Mutating an antibody Fv against a phage tail collar protein

The starting design was an antibody Fv seated against a short helical stretch and the surrounding loops of a bacterial phage tail collar domain-containing protein. All structures and outcomes here were computed, and none was measured in a laboratory.

Target: MEAYIGTIQLFAGNYAPKDWAFCDGKLLNIRGNEAIFSIIGTQYGGDGHTTFALPNLPNVGDTRYIFCMVGIYPPRE

Starting design: VH: EVHLLESGGNLVQPGGSLRLSCAASGFTLSKNEMSWVRQAPGKGLEWVSGVFSSDDITDYADAVKGRFTITRDNSKNTLYLQMNSLRAEDTAIYYCAKYSLLNGRFQLASWGQGTLVTVSS VL: DIQMTQSPSSLSASVGDRVTITCQASQDIEDYLAWYQQKPGKAPELRIYDADNLHTGVPSRFSGSGSGTDFTFTISSLQPEDIATYYCQQHEGLLSTFGPGTKVDIK

In silico complex, binder last:
Amino acid sequence: MEAYIGTIQLFAGNYAPKDWAFCDGKLLNIRGNEAIFSIIGTQYGGDGHTTFALPNLPNVGDTRYIFCMVGIYPPRE
Amino acid sequence: EVHLLESGGNLVQPGGSLRLSCAASGFTLSKNEMSWVRQAPGKGLEWVSGVFSSDDITDYADAVKGRFTITRDNSKNTLYLQMNSLRAEDTAIYYCAKYSLLNGRFQLASWGQGTLVTVSS
Amino acid sequence: DIQMTQSPSSLSASVGDRVTITCQASQDIEDYLAWYQQKPGKAPELRIYDADNLHTGVPSRFSGSGSGTDFTFTISSLQPEDIATYYCQQHEGLLSTFGPGTKVDIK
């Protein structure tokens, strides 16, 4: 089942699933990630011209937060 | 459905200022990516400026940076282009355009009919 | 900035002819390329996105191909309503660069 882009979940694995990334504050280029940028903007960092950042969320015990990079675009309704 | 109506085009002298308006209907302007695109008489299309719905992040073509400002008034569902320090080469029809998301990429899928700006002595 | 070029700058063809327009980018843009049709006195209309995908409602006589730096737009059988100027456009994020356009007329 596909998730909405920008969905955050806890994950117990030690590698991020395909199409997901750990919420480690990584800078991303806006080029190639326009859909994600349109959802989260620069509220977690980046310059808003070439870069933006994923959320930086601390681990919960041995689990880590993952962010949906590829999925259903959330309705703007 | 989606409708965009530009206004405010006029004859203005070099160094002057002008504000263009784009009235939007059929969608919520504040929730959509928008751009201004211009076309000089007899010439091709040139992207001028755009705004993301998130955080109102804006961007501008090099030729207009520092002179033009894109803004919007969400209560009026209207996009604006404030143009200062106008030059002869800014003479063009200015189109307001709305992006649609197609296969995860923003495309300029809806356009207004344009408003003519003439900059001459 | 990425520069876009188009060839030819104009052409005339007969109804039913196959028309081919090319577009080159100054650097690799993968398939981030769109084609627009602008009929005289009208606003541009999106026809092809992602280099080869027809936008909804676009007749099947229109097609696109290419990736990287070299792209082709084809009208398989030119119709009178296809008289227009055709623009390629590179687009990553909101920042866009249009080609100079190709004017298509009927003989």
């Amino acid at each position: 089942m596909e998730a909405y882009i920008g969905t955050i979940q806890l994950f117990a694995g030690n590698y991020a699933p395909k199409d997901w990334a750990f919420c480690d504050g990584k800078l991303l280029n806006i080029r190639g990630n326009e859909a994600i940028f349109s959802i989260i903007g620069t509220q977690y960092g980046g310059d808003g011209h070439t870069t933006f950042a994923l959320p930086n969320l601390p681990n919960v015990g041995d689990t880590r937060y993952i962010f949906c990079m590829v999925g259903i675009y959330p309705p703007r309704e | 459905e989606v409708h965009l109506l530009e206004s405010g085009g006029n004859l203005v002298q070099p160094g002057g200022s002008l504000r263009l308006s784009c009235a939007a209907s059929g969608f919520t302007l504040s929730k959509n990516e928008m751009s201004w695109v211009r076309q000089a008489p007899g010439k091709g299309l040139e992207w001028v400026s755009g705004v993301f719905s998130s955080d109102d992040i804006t961007d501008y073509a090099d030729a207009v940076k520092g002179r033009f400002t894109i803004t919007r008034d969400n209560s009026k569902n209207t996009l604006y282009l404030q143009m200062n320090s106008l030059r002869a080469e800014d003479t063009a029809i200015y189109y307001c355009a709305k992006y649609s998301l197609l296969n995860g990429r923003f495309q300029l899928a809806s356009w207004g009919q344009g408003t003519l700006v003439t900059v001459s002595s | 900035d990425i520069q876009m070029t188009q060839s030819p700058s104009s052409l005339s063809a007969s109804v039913g002819d196959r028309v081919t327009i090319t577009c080159q980018a100054s650097q690799d843009i993968e398939d981030y390329l769109a084609w627009y049709q602008q009929k005289p006195g009208k606003a541009p209309e999106l026809r092809i996105y992602d280099a080869d995908n027809l936008h909804t409602g676009v007749p099947s006589r229109f097609s696109g191909s290419g990736s990287g730096t070299d792209f082709t737009f084809t009208i398989s059988s030119l119709q009178p309503e296809d008289i227009a100027t055709y623009y390629c456009q590179q687009h990553e994020g909101l920042l866009s660069t249009f080609g100079p356009g190709t004017k298509v007329d009927i003989k």

Numbering is sequential along each chain. Antibody residues are marked VH or VL, and unmarked residues belong to the target.

In CDR-H1, VH Lys31 and VH Glu33 held Arg76, the latter through a salt bridge. CDR-H2 covered Phe37 and hydrogen-bonded to the Gly41 and Thr42 backbone. CDR-H3 lay against Glu34, Ser38 and Tyr73, and VL Glu92 rested on Arg31. Each design was built on, and compared with, the best one so far, called the baseline.

Design 1 carried VH Gly104Phe/Phe106His. The glycine had grazed Ala35, and the phenylalanine had lain against Glu34 and Ser38. The pair was computed to be unfavorable. No reliable pose emerged, so the cause was unclear, though a ring replacing glycine may have crowded the helix.

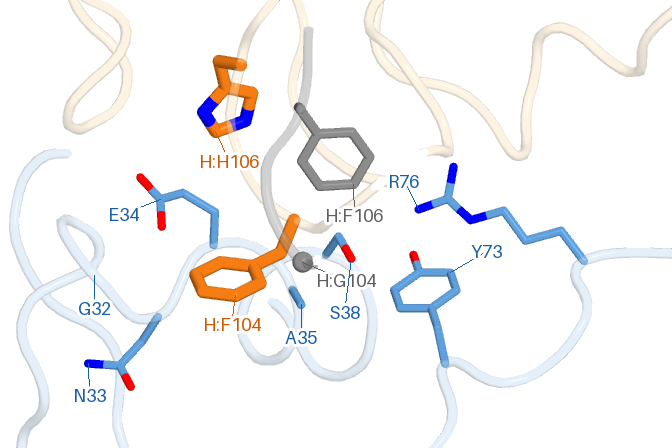
VH Gly104Phe/Phe106His laid onto the baseline pose near Glu34, Ala35 and Ser38, with old side chains gray, new ones orange and target residues blue. Throughout, dashed lines are the polar contacts of just the one model drawn; only those that persist from model to model count as bonds in the text.

In design 2, VH Asp55Ser/Phe106Glu altered a hydrogen-bond partner of the Thr42 backbone and the ring beside Glu34. The computed effect was neutral, and the baseline stayed. The Fv sat differently, with VH Ser55 bonded to the Asn14 backbone and VH Glu106 paired with Lys26, so this said little about the original site.

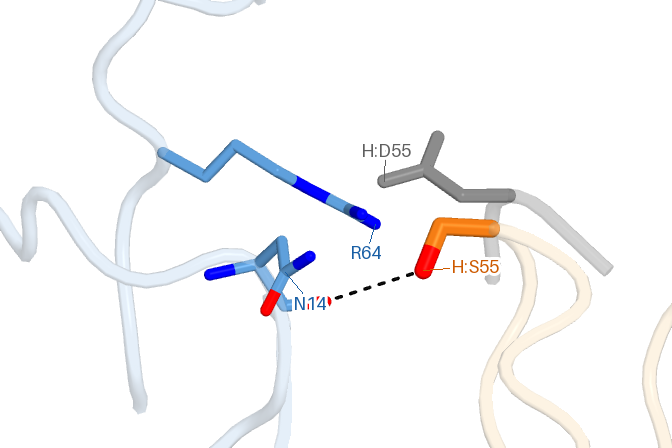
VH Asp55Ser near Asn14 and Arg64, with the old binder laid onto the new pose.

Design 3 combined VH Phe52Leu/Phe106Met with VL Tyr32Phe. The old rings had, respectively, covered Phe37, met Glu34 and Ser38, and brushed Gly32 and Glu34. The set was computed to be favorable and became the baseline. VH Leu52 touched Phe37 and Gly41, VH Met106 lay along Glu34 and bonded to it through the backbone, and VL Phe32 settled against Arg31 and Gly32. VL Gln90 gained a bond to Arg31, while VH Ser53 lost its bond to Arg76. Slimmer side chains may have allowed closer seating, but no mutation could be credited alone.

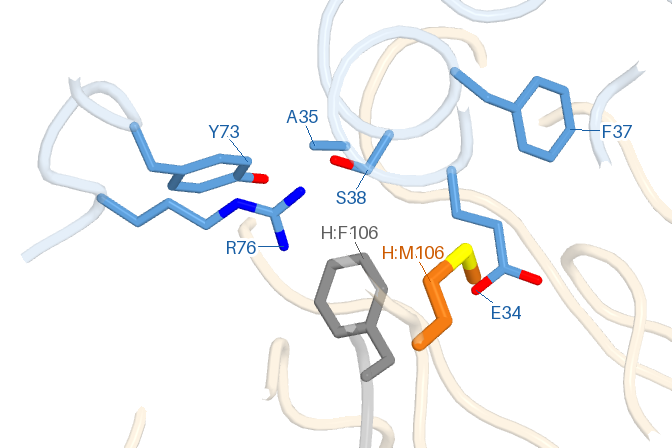
VH Phe106Met beside Glu34, Phe37 and Ser38.

Next came VH Asp59Gly/Leu101Gln. The aspartate had hydrogen-bonded to His49, and the leucine had rested against Ala35 and Tyr73. This was computed to be strongly unfavorable, and no dependable pose was found. Losing a polar contact while making a hydrophobic one polar plausibly weakened both patches.

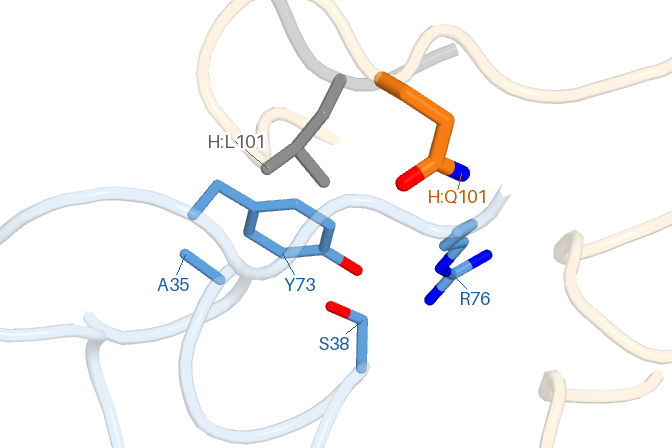
VH Leu101Gln laid onto the baseline pose near Ala35 and Tyr73.

Design 5 joined VH Leu52Phe/Asp59Pro to VL Phe32Ser, replacing the contacts with Phe37 and Gly41, with His49, and with Arg31 and Gly32. The calculation was strongly unfavorable and left the Fv's position uncertain. Proline cannot supply aspartate's hydrogen bond, and serine covers little surface, but any of the mutations could have been responsible.

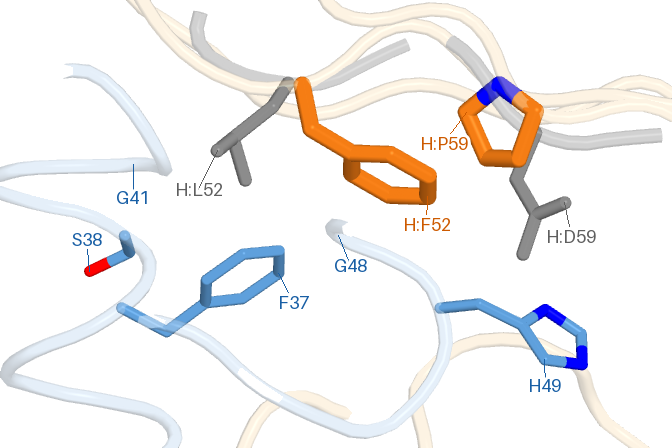
VH Leu52Phe/Asp59Pro laid onto the baseline pose near Phe37, Gly41 and His49.

In design 6, VH Asn32Tyr/Gly104Asn changed an asparagine at the fringe of Arg76 and Glu77 and a glycine whose backbone bonded to Ala35. Computed to be favorable, both were carried forward. VH Tyr32 lay against Arg76 and hydrogen-bonded to Glu77, which VH Thr28 released, and VH Asn104 leaned on Ala35. The larger side chains probably filled space that had been left open.

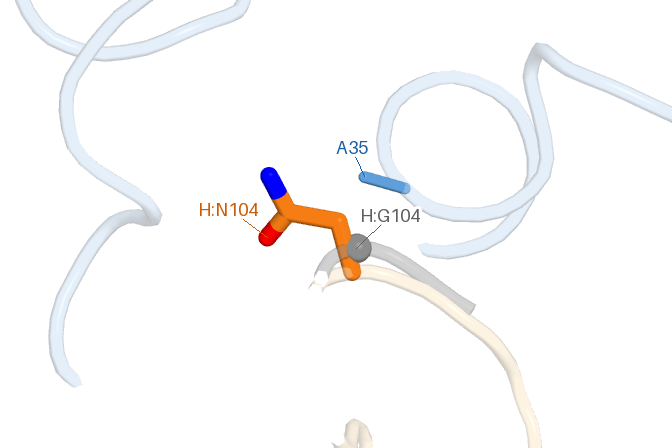
VH Gly104Asn beside Ala35.

Design 7 paired VH Ser53Leu with VL Gly93Glu. The serine had skimmed Ser38 and Arg76, and the glycine's backbone had bonded to Glu34. The computed outcome was strongly unfavorable, with no trustworthy pose. Both sites may have lacked room, and the new glutamate may have repelled Glu34.

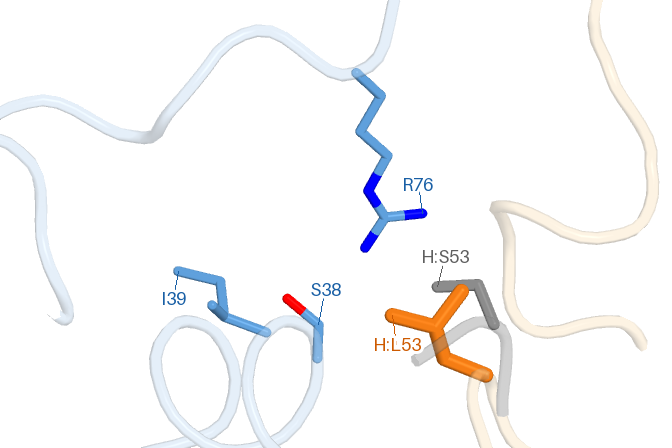
VH Ser53Leu near Ser38, Ile39 and Arg76.

VH Leu102Ile with VL Ser96Ala made design 8, and neither old residue had touched the target consistently. The pair was computed to be favorable and entered the baseline. The replacements made no lasting contact either. VH Thr28 regained a bond to Glu77, but the contacts offered no clear explanation.

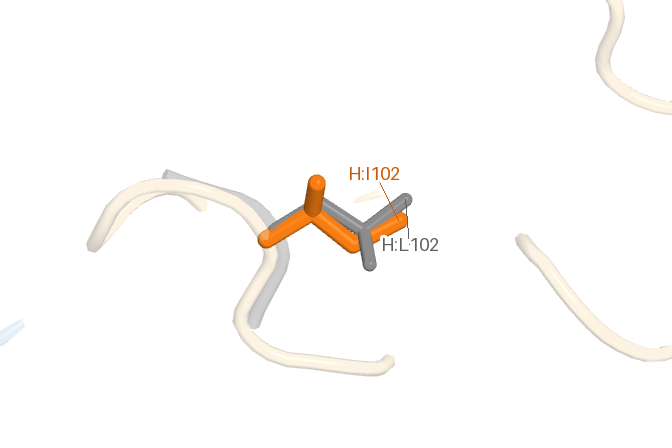
VH Leu102Ile, with no target residue close enough to draw.

Design 9, VH Leu52Phe/Ser54Glu, replaced the leucine on Phe37 and the serine bonded to the Gly41 backbone. It was computed to be strongly unfavorable. VH Phe52 spread across Phe37, Ser38 and Gly41, but VH Glu54 found no stable partner, and VH Asp55 lost its hold on Gly41 and Thr42. The added bulk may have displaced CDR-H2.

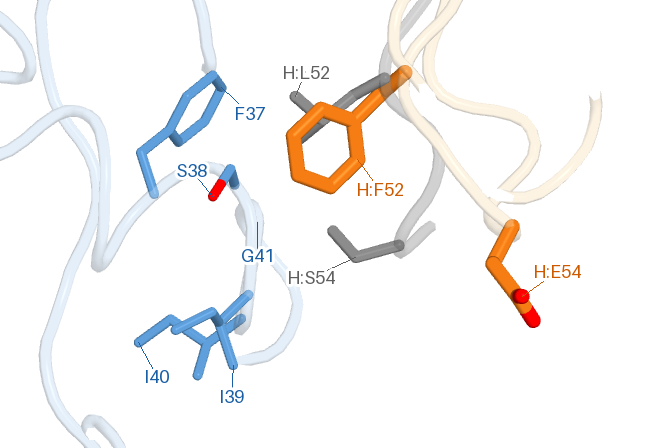
VH Leu52Phe/Ser54Glu along the stretch from Phe37 to Gly41.

Design 10 used VH Leu52Phe/Ser100Gly, changing the same leucine and a serine with no regular target contact. Here too the computed effect was strongly unfavorable. VH Phe52 still met Phe37 and VH Gly100 stayed clear, yet VH Ser54 and VH Asp55 lost their bonds to the Gly41 and Thr42 backbone. This occurred with VH Ser54 intact, casting suspicion on the ring.

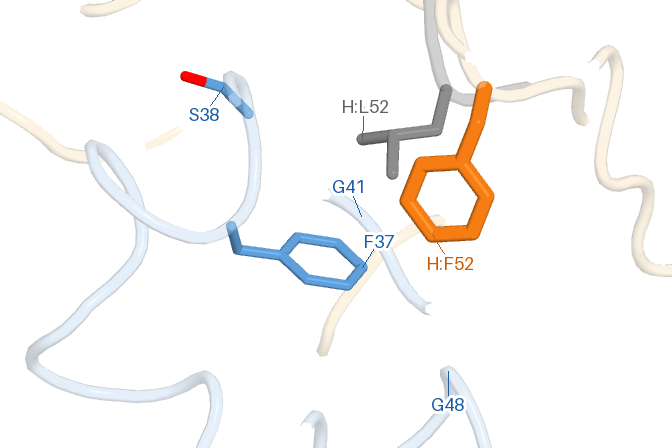
VH Leu52Phe near Phe37, Ser38 and Gly41.

In design 11, VH Ser53Asp/Asn104Gly changed the serine near Ser38 and Arg76 and the asparagine that touched and backbone-bonded Ala35. The pair was computed to be unfavorable. VH Asp53 formed a salt bridge with Arg76, but VH Gly104 only brushed Glu34 and Ala35, and CDR-H2 lost contacts with Gly41 and Thr42. The new charge pair apparently did not offset those losses.

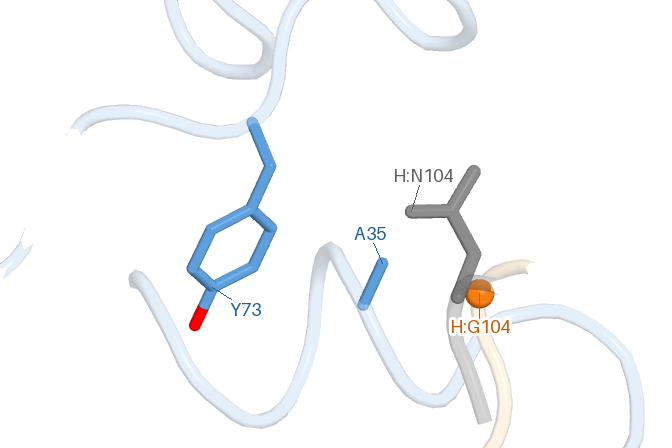
VH Asn104Gly near Ala35 and Tyr73.

Design 12 combined VH Leu52Phe/Asn103Gly with VL Asn53Lys. Only the leucine, on Phe37, had made a persistent contact. The computed result was strongly unfavorable. VH Phe52 reached Phe37, Ser38 and Gly41, while the other replacements stayed off the target. VH Arg105 and VL His91 came to rest against Glu34, but CDR-H2 again lost its bonds to Gly41 and Thr42, the likelier influence.

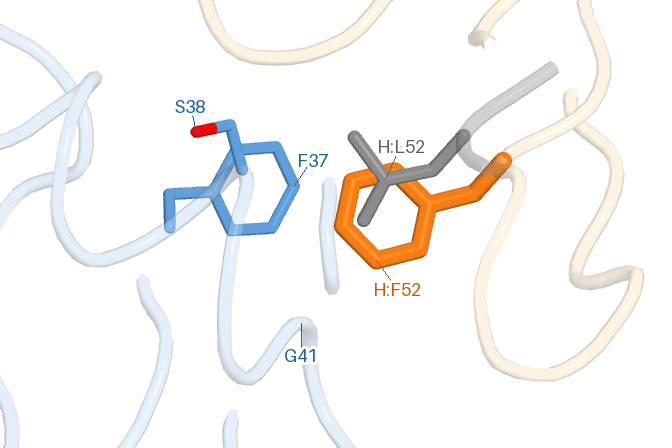
VH Leu52Phe beside Phe37, Ser38 and Gly41.

Design 13, VH Leu52Phe/Leu101Phe, put rings in place of the leucines on Phe37 and on Ala35 and Tyr73. This was computed to be strongly unfavorable. VH Phe101 extended to Glu34 and Ser38, and VH Phe52 to Ser38, while VH Ser54 traded its Gly41 bond for one to Phe37 and VH Asp55 loosened. Broader coverage seemingly mattered less than the placement of CDR-H2.

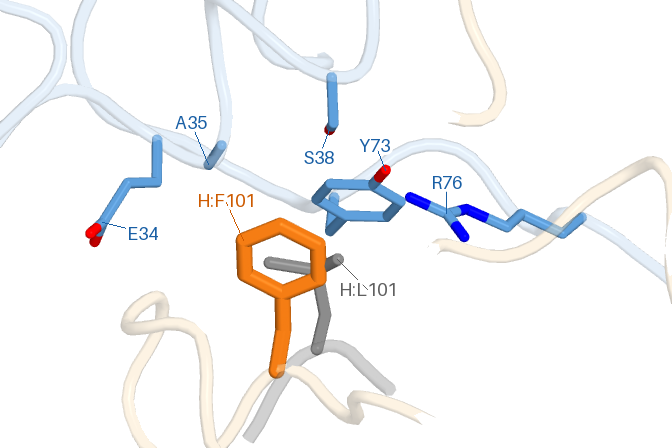
VH Leu101Phe among Glu34, Ala35, Ser38 and Tyr73.

Design 14 paired VH Leu52Ile, at the Phe37 contact, with VL Phe32Val, where the ring had covered Arg31 and Gly32. The calculation found it unfavorable. VH Ile52 kept Phe37, but VL Val32 reached only Arg31. VH Asp55 lost contacts with Gly41 and Thr42, and VH Asn104 lost its Ala35 bond. Branching close to the backbone may have fitted these sites less well.

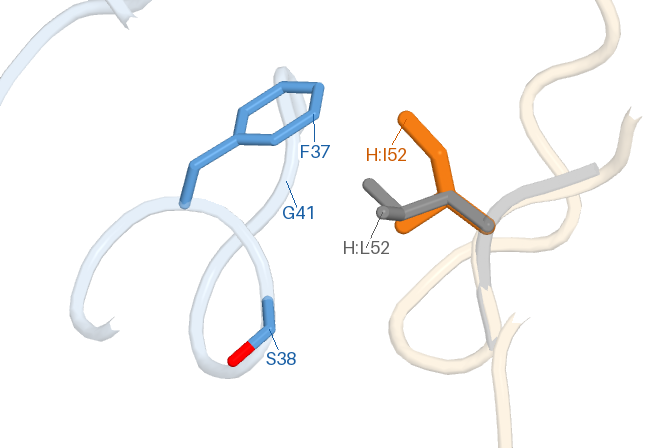
VH Leu52Ile near Phe37, Ser38 and Gly41.

Design 15, VH Asp59Asn/Asn104Asp, exchanged acid and amide at the contacts with His49 and Ala35. It was computed to be neutral and was not kept. VH Asn59 still bonded to His49, and VH Asp104 still touched Ala35, though without the backbone bond. VL His91 lost its Glu34 bond and VL Glu92 its Arg31 salt bridge. Shape may have mattered more than charge at the mutated sites.

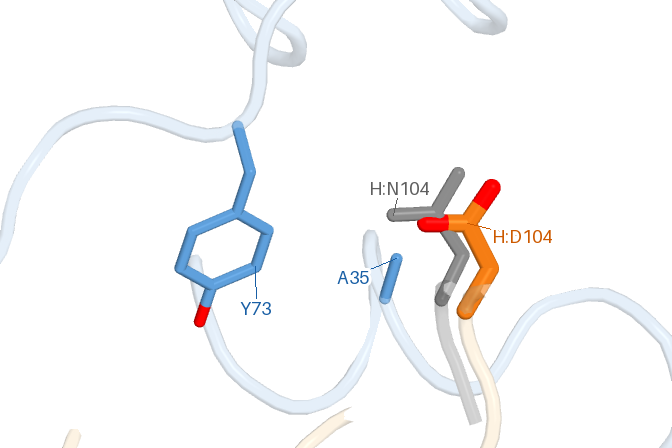
VH Asn104Asp near Ala35 and Tyr73.

Design 16 joined VH Met106Glu to VL Asp28Gly/Phe32Trp. The methionine had lain along Glu34, the aspartate had grazed Arg31, and the phenylalanine had covered Arg31 and Gly32. The set was computed to be strongly unfavorable and gave no convincing pose. Repulsion from Glu34 would also fit the relocation seen in design 2, although the bulky tryptophan or the lost aspartate could have contributed.

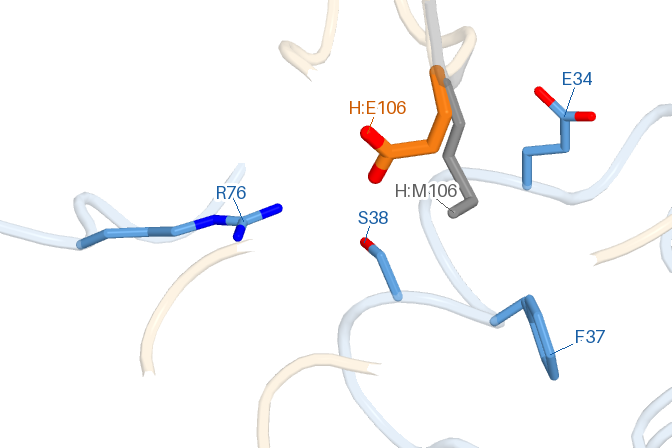
VH Met106Glu laid onto the baseline pose near Glu34, Phe37 and Ser38.

Design 17 carried VH Gln107Leu with VL Asn53Lys, both at positions without sustained target contact. The pair was computed to be favorable and became the baseline. Neither replacement engaged the target, so contacts did not explain the gain.

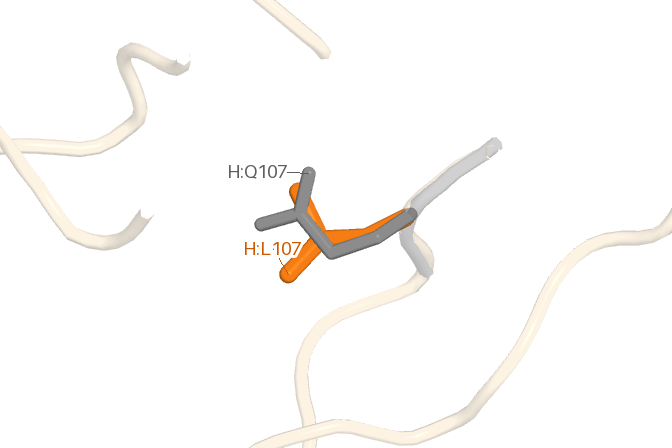
VH Gln107Leu, with no target residue close enough to draw.

Design 17 was the best overall, with a confidently predicted interface, and was computed to be far more favorable than the start. It held VH Asn32Tyr/Phe52Leu/Leu102Ile/Gly104Asn/Phe106Met/Gln107Leu and VL Tyr32Phe/Asn53Lys/Ser96Ala.

Final design: VH: EVHLLESGGNLVQPGGSLRLSCAASGFTLSKYEMSWVRQAPGKGLEWVSGVLSSDDITDYADAVKGRFTITRDNSKNTLYLQMNSLRAEDTAIYYCAKYSLINNRMLLASWGQGTLVTVSS VL: DIQMTQSPSSLSASVGDRVTITCQASQDIEDFLAWYQQKPGKAPELRIYDADKLHTGVPSRFSGSGSGTDFTFTISSLQPEDIATYYCQQHEGLLATFGPGTKVDIK

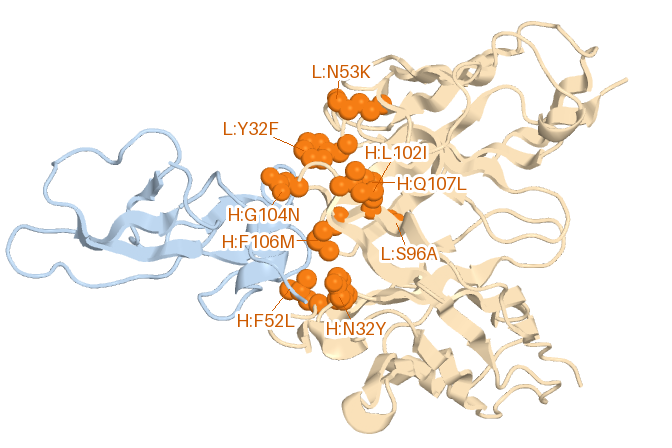
The final complex, with the target pale blue, the binder pale orange and side chains that differ from the start as orange spheres.

Because mutations always came in groups, these preferences remained inferences. At the target's tail, the predictions favored an acid at VH 33 for Arg76 and tyrosine at VH 32 against Arg76 and Glu77. Over Phe37 they favored leucine at VH 52, with small polar VH Ser54 and VH Asp55 bonding to the Gly41 and Thr42 backbone, and an acid or amide at VH 59 for His49. Along the helix they favored VH Leu101 against Ala35 and Tyr73, asparagine or aspartate at VH 104, and uncharged, flexible VH Met106 beside Glu34. Arg31 was best served by VL Phe32 together with polar VL Gln90 and VL Glu92.

The predictions argued against restoring phenylalanine at VH 52, which accompanied a large decline every time. More tentatively, they disfavored new acids facing Glu34, bulk at VH 53, VH 54 or VL 93, and extra contacts gained at the expense of CDR-H2's hold on the target backbone.